A serine at the end of a helix sits in the middle of this site, with heavy-chain side chains of an antibody Fv gathered around it. It belongs to the target, a bacterial thiamin/hydroxymethyl pyrimidine-binding YkoF putative domain-containing protein. Every structure and binding outcome here comes from calculation, with no experimental measurement behind it.

Target: MLITAQFSIYPLKVENYGDYVYDTVRIVKSFGLDVTVGPTSSVTYGDSELIFKAFNEVMRQFEGKVHFVFVITLSNACPKP

Starting Fv: VH: EVQLVESGGGLVQPGGSLRLSCAASGYSSDAYLMNWVRQAPGKGLEWMGWISNVSGIAIYADSVKGRFTFSLDTSKSTAYLQMNSLRAEDTAVYYCARDDLTRHEEYWGQGTLVTVSS VL: DIQMTQSPSSLSASVGDRVTITCKASQNINSDLAWYQQKPGKAPKALIYSASKLQSGVPYRFSGSGSGTDFTLTISSLQPEDFATYYCQQDYALPYTFGQGTKVEIK

Predicted complex (target, then binder):
Amino acid sequence: MLITAQFSIYPLKVENYGDYVYDTVRIVKSFGLDVTVGPTSSVTYGDSELIFKAFNEVMRQFEGKVHFVFVITLSNACPKP
Amino acid sequence: EVQLVESGGGLVQPGGSLRLSCAASGYSSDAYLMNWVRQAPGKGLEWMGWISNVSGIAIYADSVKGRFTFSLDTSKSTAYLQMNSLRAEDTAVYYCARDDLTRHEEYWGQGTLVTVSS
Amino acid sequence: DIQMTQSPSSLSASVGDRVTITCKASQNINSDLAWYQQKPGKAPKALIYSASKLQSGVPYRFSGSGSGTDFTLTISSLQPEDFATYYCQQDYALPYTFGQGTKVEIK
């Protein structure tokens, strides 16, 4: 189904926070998804199965490298951004 | 460090087909984009698209969409570019460029020349 | 498509000069801009990613700045090995597009 996903990642106890935020966006884009980067969070729109695969890949790439909080808000009620 | 070597370039007639290979060696990350970029003689760089090793999704520039196909064989660490319905304007040096998504490293091959001429 | 326009198309400078190359995007690309160096007969080499972040192994005389639509590559003290054509590329939105290039010649 088509959804809008707002997401942000909060790497814990690291000096290079911006690198993980940058990498997260690039990984999501690598699934063919457009990403709008805001000051506190990012937004993508697309098929829910594809978006969940992208988010799972973000977590897999950071597994064992950094502890994080990944905040995700999903809606099927938003128009395409 | 990743090293890329393109191969398969050569002379081909208009309407013909050609398959380029991009073989990777050395250390590699888990997630990357394999870009294809071409450069016509004396001209600038043209991005042709990429294929992602983690999603399997290929994205094509309009100039090649429908005629060119990207693929990956991860067991051989090799990317392929299948070119069909070749035209004279496809004459260029073809580069593969690997963009590692979490290492902030970008690797380029040396390029292979494709000449489309009668 | 996002058009990337570089200025100047070419320039000549002396060893030790400060060189500035600009790149203008046809719409906002945030900081999603890379700079490449290409020497004659060679593949491009990545210099800068994310507008201002230096690639590993790139000399500190290279720096990038800008956001939105206006971006600059600066070589603080030009060296003989900096003879090359420089390209910007946006990776904000598909298709990823290159600027037309800036040729730097040393007098």

Binder residues carry H: or L: for the heavy or light chain, and target residues have no prefix. Numbering runs sequentially along each chain.

The serine is S30. H:L33, H:W50 and H:S52 rest against it, and H:S55 hydrogen-bonds to its backbone. Back along the helix, K29 pairs with L:D32, R26 pairs with H:D99, and D19, Y22 and D23 meet H:H104. Each step modifies the baseline, the best design so far.

## Step 1: CDR-H1 and CDR-H2

With H:D30E and H:S52K, the design underperforms badly in silico. In the baseline, H:D30 only grazes R60 and Q61, while H:S52 lies against S30. The variant cannot be placed reliably on the target, so there are no new contacts to read. A long, charged lysine may not fit where serine does, though the changes are not tested separately. Neither is kept.

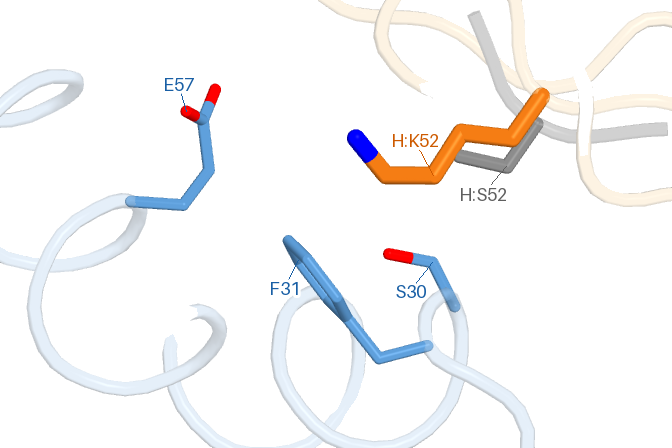
H:S52K, with the old side chain in gray, the new one in orange, and target S30, F31 and E57 in blue. Here and below, any dashes link polar atoms that lie close in one sampled model; the text goes by what most predictions agree on, which may be fewer bonds.

## Step 2: Arginines near D19

H:H104R and L:K53R together are expected to enhance affinity. H:H104 touches D19, Y22 and D23 and hydrogen-bonds to D23. Arginine stays against D19 and Y22 and forms salt bridges with both aspartates. L:R53 preserves the lysine's bridge to D19, while H:T102 loses contact with D23. A long, reliably positive side chain suits two carboxylates one helical turn apart, which plausibly explains the gain, although the credit belongs to the pair. Both changes enter the baseline.

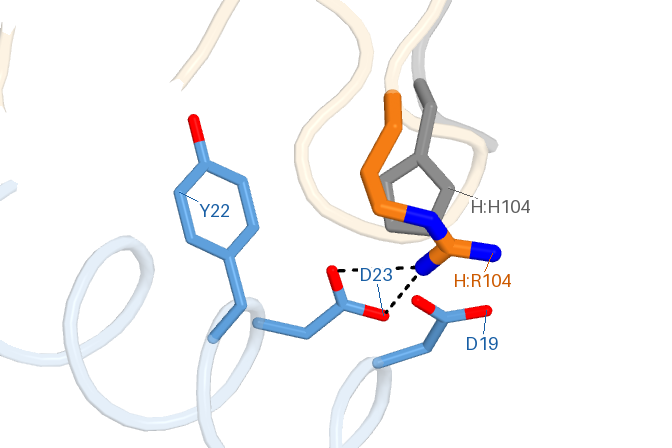
H:H104R beside target D19, Y22 and D23.

## Step 3: Positions facing S30 and Y22

The pair H:S52D and L:Y49L is strongly disfavored by the calculation. Beforehand, H:S52 contacts S30 and the framework residue L:Y49 contacts Y22; afterward, no dependable complex emerges. Burying a carboxylate beside S30 could be costly, as could removing an aromatic partner from Y22. The baseline stands.

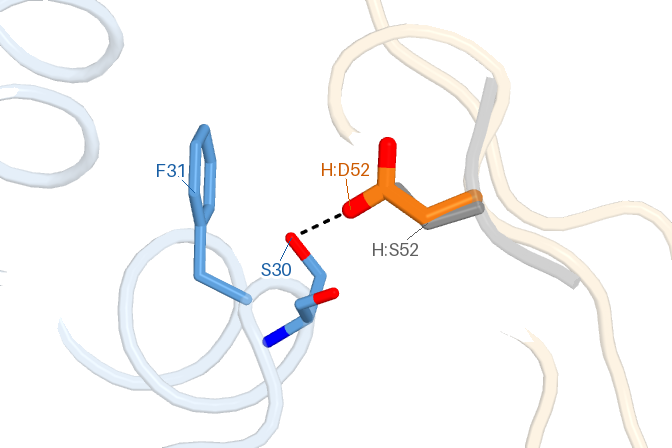
H:S52D with target S30 and F31.

## Step 4: Aromatics near R26 and K29

A design carrying H:D99W and L:Y92F is expected to be a much weaker binder. The salt bridge from H:D99 to R26 disappears, and tryptophan hardly reaches that arginine. L:F92 makes a backbone hydrogen bond to K29, which L:Y92 only brushes in the current baseline. The likelier cause of the loss is that R26 is deprived of its countercharge. Both changes are dropped.

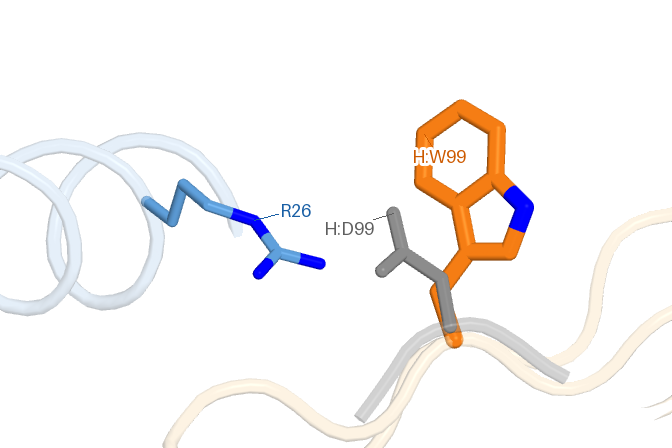
H:D99W next to target R26.

## Step 5: Neighbors in CDR-H3

Combining H:L101R with H:T102M is expected to reduce affinity sharply. H:L101 normally lies against R26 and I27, and H:T102 against Q61, but the variant has no trustworthy placement. Leucine suits the hydrocarbon parts of R26 and I27, whereas arginine would bring a positive charge next to R26. That repulsion is only a guess, and the methionine may also contribute. Neither carries forward.

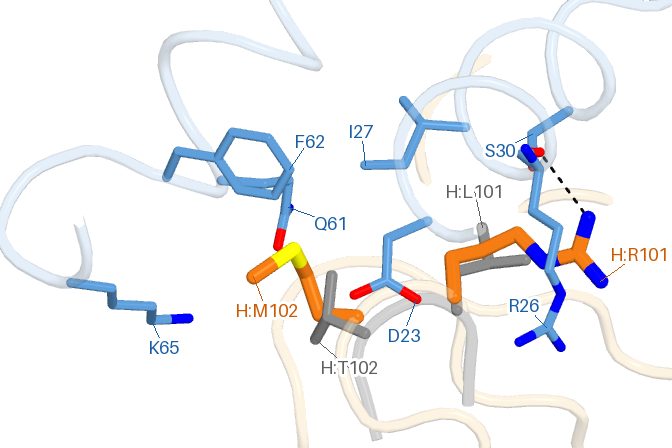
H:L101R and H:T102M among target residues including R26, I27 and Q61.

## Step 6: The CDR-H2 serines

The variant with H:S52L and H:S55F underperforms in silico. Leucine keeps the S30 contact and adds F31. Phenylalanine touches F31 and target K53, but cannot supply the hydrogen bond that H:S55 makes to the S30 backbone. H:W50 now bonds to that backbone, H:I59 reaches G32, and H:L101 reaches S30. The added contacts apparently do not make up for the small polar side chains, so the serines stay.

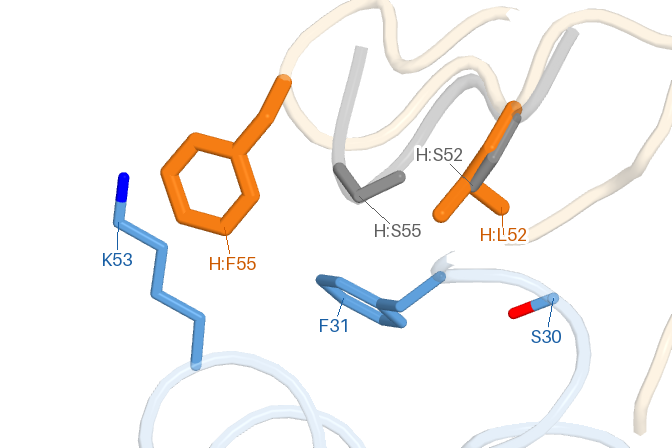
H:S55F and H:S52L near target S30, F31 and K53, with the old binder superimposed on the new pose.

## Step 7: Larger side chains along the helix

H:L33F plus L:Y49W is heavily disfavored by the calculation. Each enlarged residue keeps its partner and gains another: H:F33 touches R26 as well as S30, and L:W49 touches D19 as well as Y22. H:D100 also gains a backbone hydrogen bond to R26, and H:T102 meets D23. However, H:A31 and H:T102 leave Q61, and H:R104 loses its close packing with D19. The extra bulk may disturb the seating of neighboring residues. The baseline is unchanged.

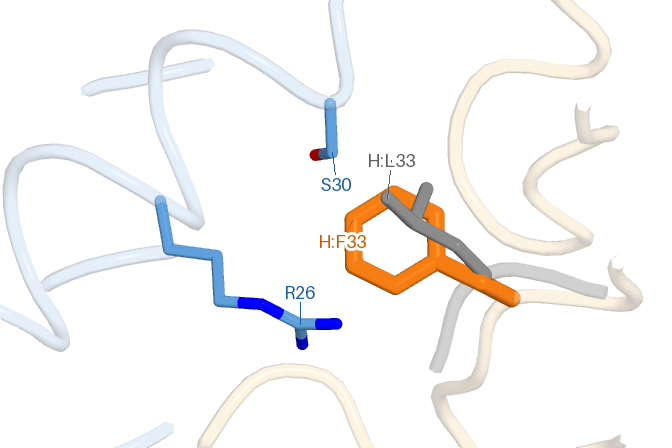
H:L33F with target R26 and S30.

## Step 8: CDR-H1 and CDR-H3

Introducing H:A31P and H:R104K is expected to give a far weaker binder. Proline contacts F31 and E57 where alanine contacts Q61, and lysine keeps none of the arginine's steady contacts with D19, Y22 and D23. The Fv shifts, taking H:W50 and H:S52 off S30 and onto G32 and F31, respectively. Either a stiffer CDR-H1 or the lost salt bridges could drive the movement. Both changes are discarded.

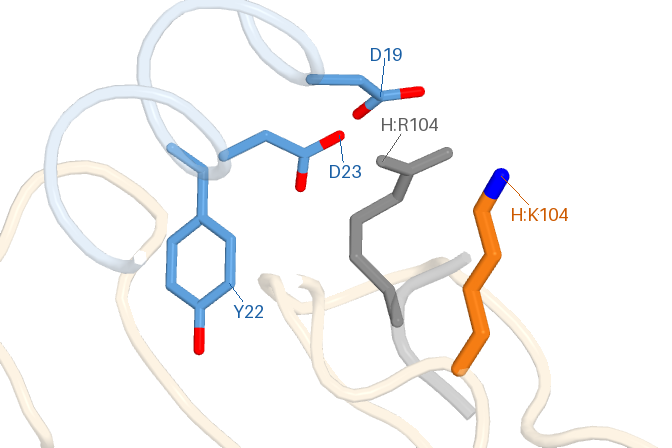
H:R104K in step 8, with target D19, Y22 and D23.

## Step 9: Threonine and lysine

H:S55T with H:R104K also underperforms in silico by a wide margin. This time lysine stays against D19 and Y22 and bridges to D23, but the bridge to D19 is gone. Threonine touches F31 without bonding to the S30 backbone; nearby, H:S52 leaves S30 and H:V54 leaves F31. Each conservative swap thus removes a polar interaction, suggesting that geometry matters here as well as chemical class. Neither is retained.

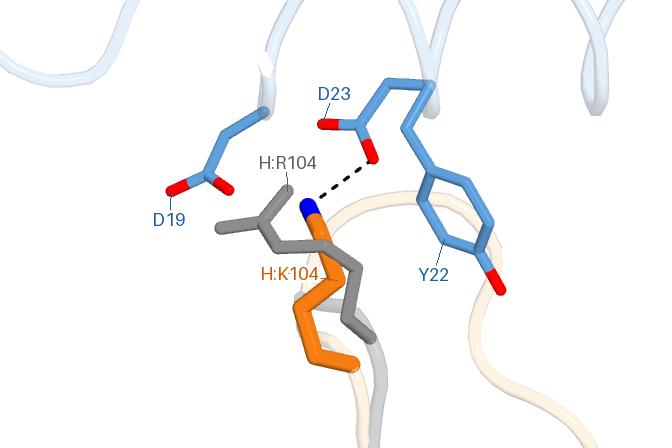
H:R104K in step 9, alongside target D19, Y22 and D23.

## Step 10: CDR-H2 and CDR-L3

With H:V54P and L:A93D, the design outperforms the baseline in silico. Proline keeps the valine's contact with E57 but loses F31. L:A93 has no steady partner, and its replacement sits near the like-charged D34. Elsewhere, H:D100 gains a backbone hydrogen bond to R26, and H:D30 approaches E57, another like charge. These contacts do not readily explain the gain, though proline may help hold the loop in shape. Both changes join the baseline.

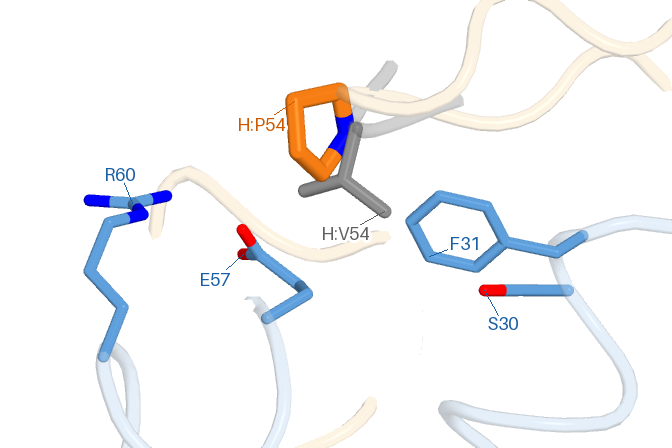
H:V54P near target S30, F31, E57 and R60.

## Step 11: Serines to tryptophans

H:S55W and L:S50W are expected to reduce affinity substantially. H:W55 lies against F31 and E57 and hydrogen-bonds to E57, giving up the bond to the S30 backbone. L:W50 keeps Y22 and adds G18, while L:D91 gains a backbone hydrogen bond to K29. As in steps 6 and 9, replacing H:S55 removes its bond to S30 and accompanies a poorer result, though always alongside a second change. The baseline holds.

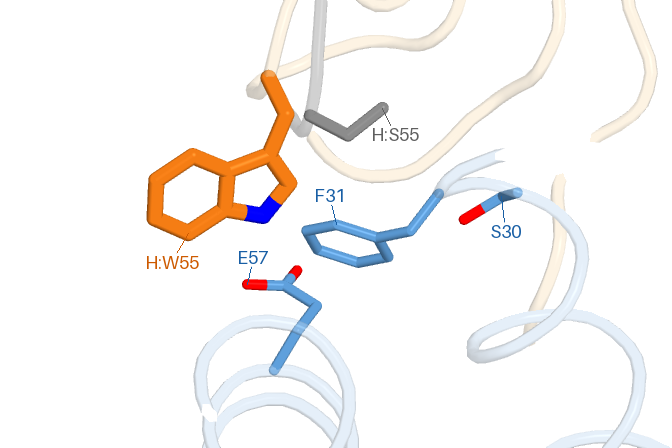
H:S55W with target S30, F31 and E57.

## Step 12: Aspartate and methionine

Pairing H:S52D with L:Y49M is strongly disfavored by the calculation. In this baseline H:S52 both touches S30 and hydrogen-bonds to its backbone, and L:Y49 rests on Y22. The variant yields no reliable arrangement, just as in step 3. The shared aspartate is a natural suspect, but both steps also remove the ring of L:Y49. Neither change is adopted.

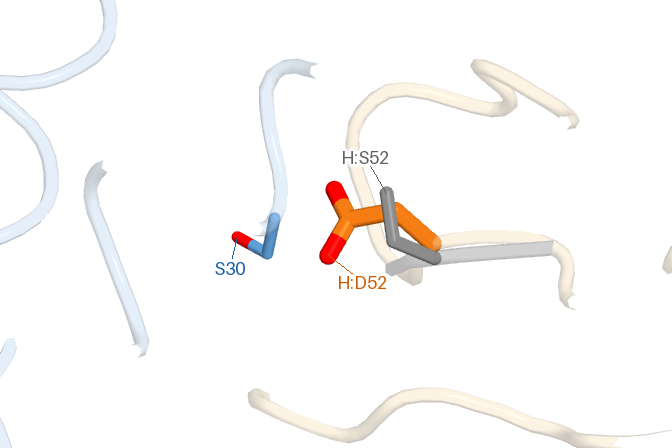
H:S52D beside target S30, with the variant superimposed on the earlier design's pose.

## Step 13: Serine and glutamate

H:N53S and L:P95E produce what is expected to be a stronger binder. Neither position contacts the target steadily, before or after. Their neighbors do respond: H:P54 gains F31, H:I57 gains target L50, and L:L94 gains K29, while H:D100 loses its bond to R26. The benefit is probably indirect, through the way the loops settle. The pair becomes part of the baseline.

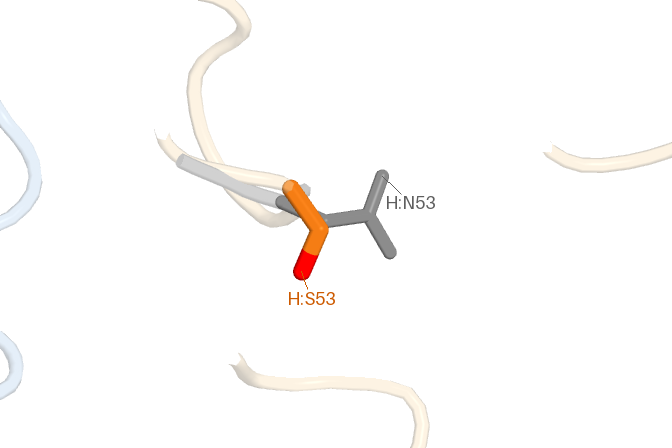
H:N53S, with no target residue close enough to draw.

## Step 14: CDR-H2 and CDR-L1

A variant bearing H:S52N and L:N30Y greatly underperforms in silico. Asparagine preserves the serine's interactions and adds another hydrogen bond to S30, while L:Y30, like L:N30, merely skims V37. H:L101 gains S30, and H:T102 meets D23 and bonds to Q61, but H:A31 loses Q61 and H:P54 loses F31. This mixed picture does not account for so large a drop. Both changes are set aside.

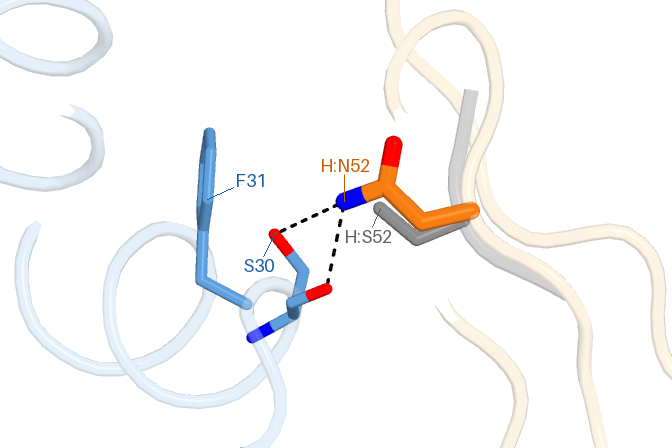
H:S52N next to target S30 and F31.

## Step 15: Glutamine and arginine

H:M34Q with L:E95R is expected to leave affinity about the same. Neither the old nor the new residues make steady contact with the target. Since the charge at L:95 can be reversed with little net effect, the gain in step 13 probably does not depend on a negative charge there. The baseline keeps H:M34 and L:E95.

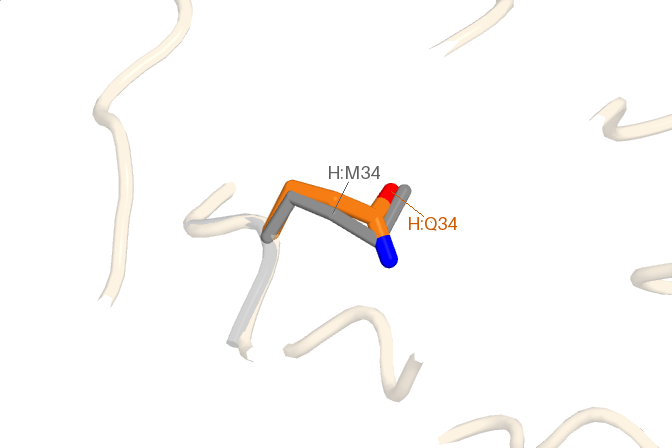
H:M34Q, too far from the target for any of its residues to appear.

## Step 16: Light-chain framework and CDR-L3

L:Y49W together with L:L94P is disfavored by the calculation. Tryptophan maintains the Y22 contact. L:L94 lies across target K29, G32, L33 and D34, whereas proline only grazes the last two. H:T102 picks up D23, but H:R104 loses its salt bridge to D19. Both the lost leucine packing and the lost bridge may matter, and step 7 likewise shows H:R104 disturbed at D19 when L:W49 is present. Neither change is kept.

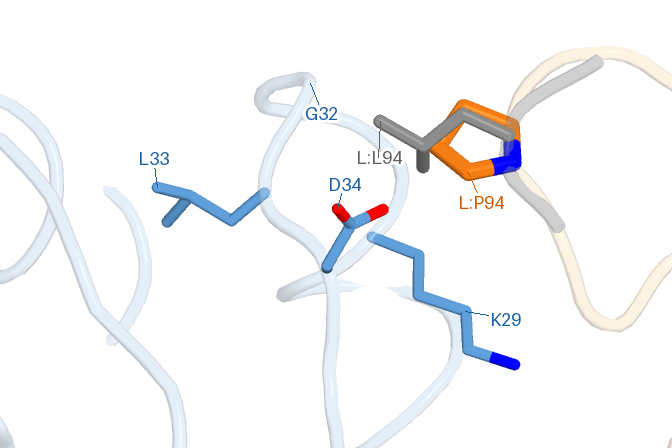
L:L94P with target K29, G32, L33 and D34.

## The resulting design

The best design overall is the baseline from step 13, which is expected to be a much stronger binder than the starting Fv. It carries H:N53S, H:V54P, H:H104R, L:K53R, L:A93D and L:P95E.

Final Fv: VH: EVQLVESGGGLVQPGGSLRLSCAASGYSSDAYLMNWVRQAPGKGLEWMGWISSPSGIAIYADSVKGRFTFSLDTSKSTAYLQMNSLRAEDTAVYYCARDDLTRREEYWGQGTLVTVSS VL: DIQMTQSPSSLSASVGDRVTITCKASQNINSDLAWYQQKPGKAPKALIYSASRLQSGVPYRFSGSGSGTDFTLTISSLQPEDFATYYCQQDYDLEYTFGQGTKVEIK

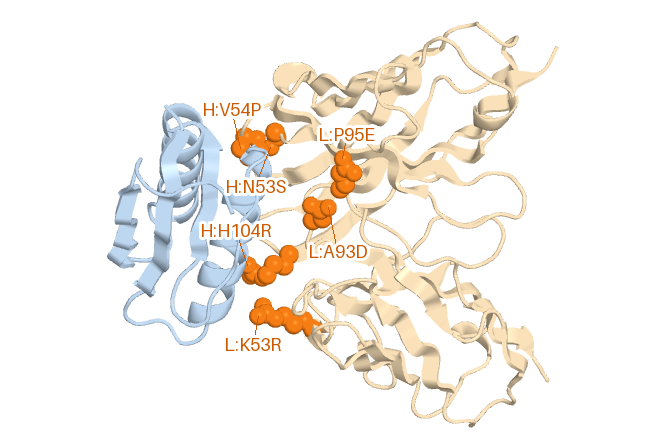
The whole final complex, with the target in pale blue, the binder in pale orange, and side chains that differ from the start as orange spheres.

## What this target wants

Because every step pairs two changes, preferences at single positions are inferences. Along the helix, the predictions favor complementary charges: arginine at H:104 spanning D19 and D23, a positive residue at L:53 facing D19, and aspartate at H:99 facing R26. L:D32 pairs with K29 but is never varied.

Around S30, they favor small hydrogen-bonding side chains, namely serines at H:52 and H:55. For packing, they favor leucines at H:33, H:101 and L:94, and tyrosine at L:49 against Y22. The pairs H:P54 with L:D93 and H:S53 with L:E95 are also favored, possibly through loop shape.

The calculations argue against lysine at H:104, charge or bulk at H:52, arginine at H:101 beside R26, and larger aromatics along the helix. Added contacts alone are a poor guide here, since several variants gain them and are still predicted to bind more weakly.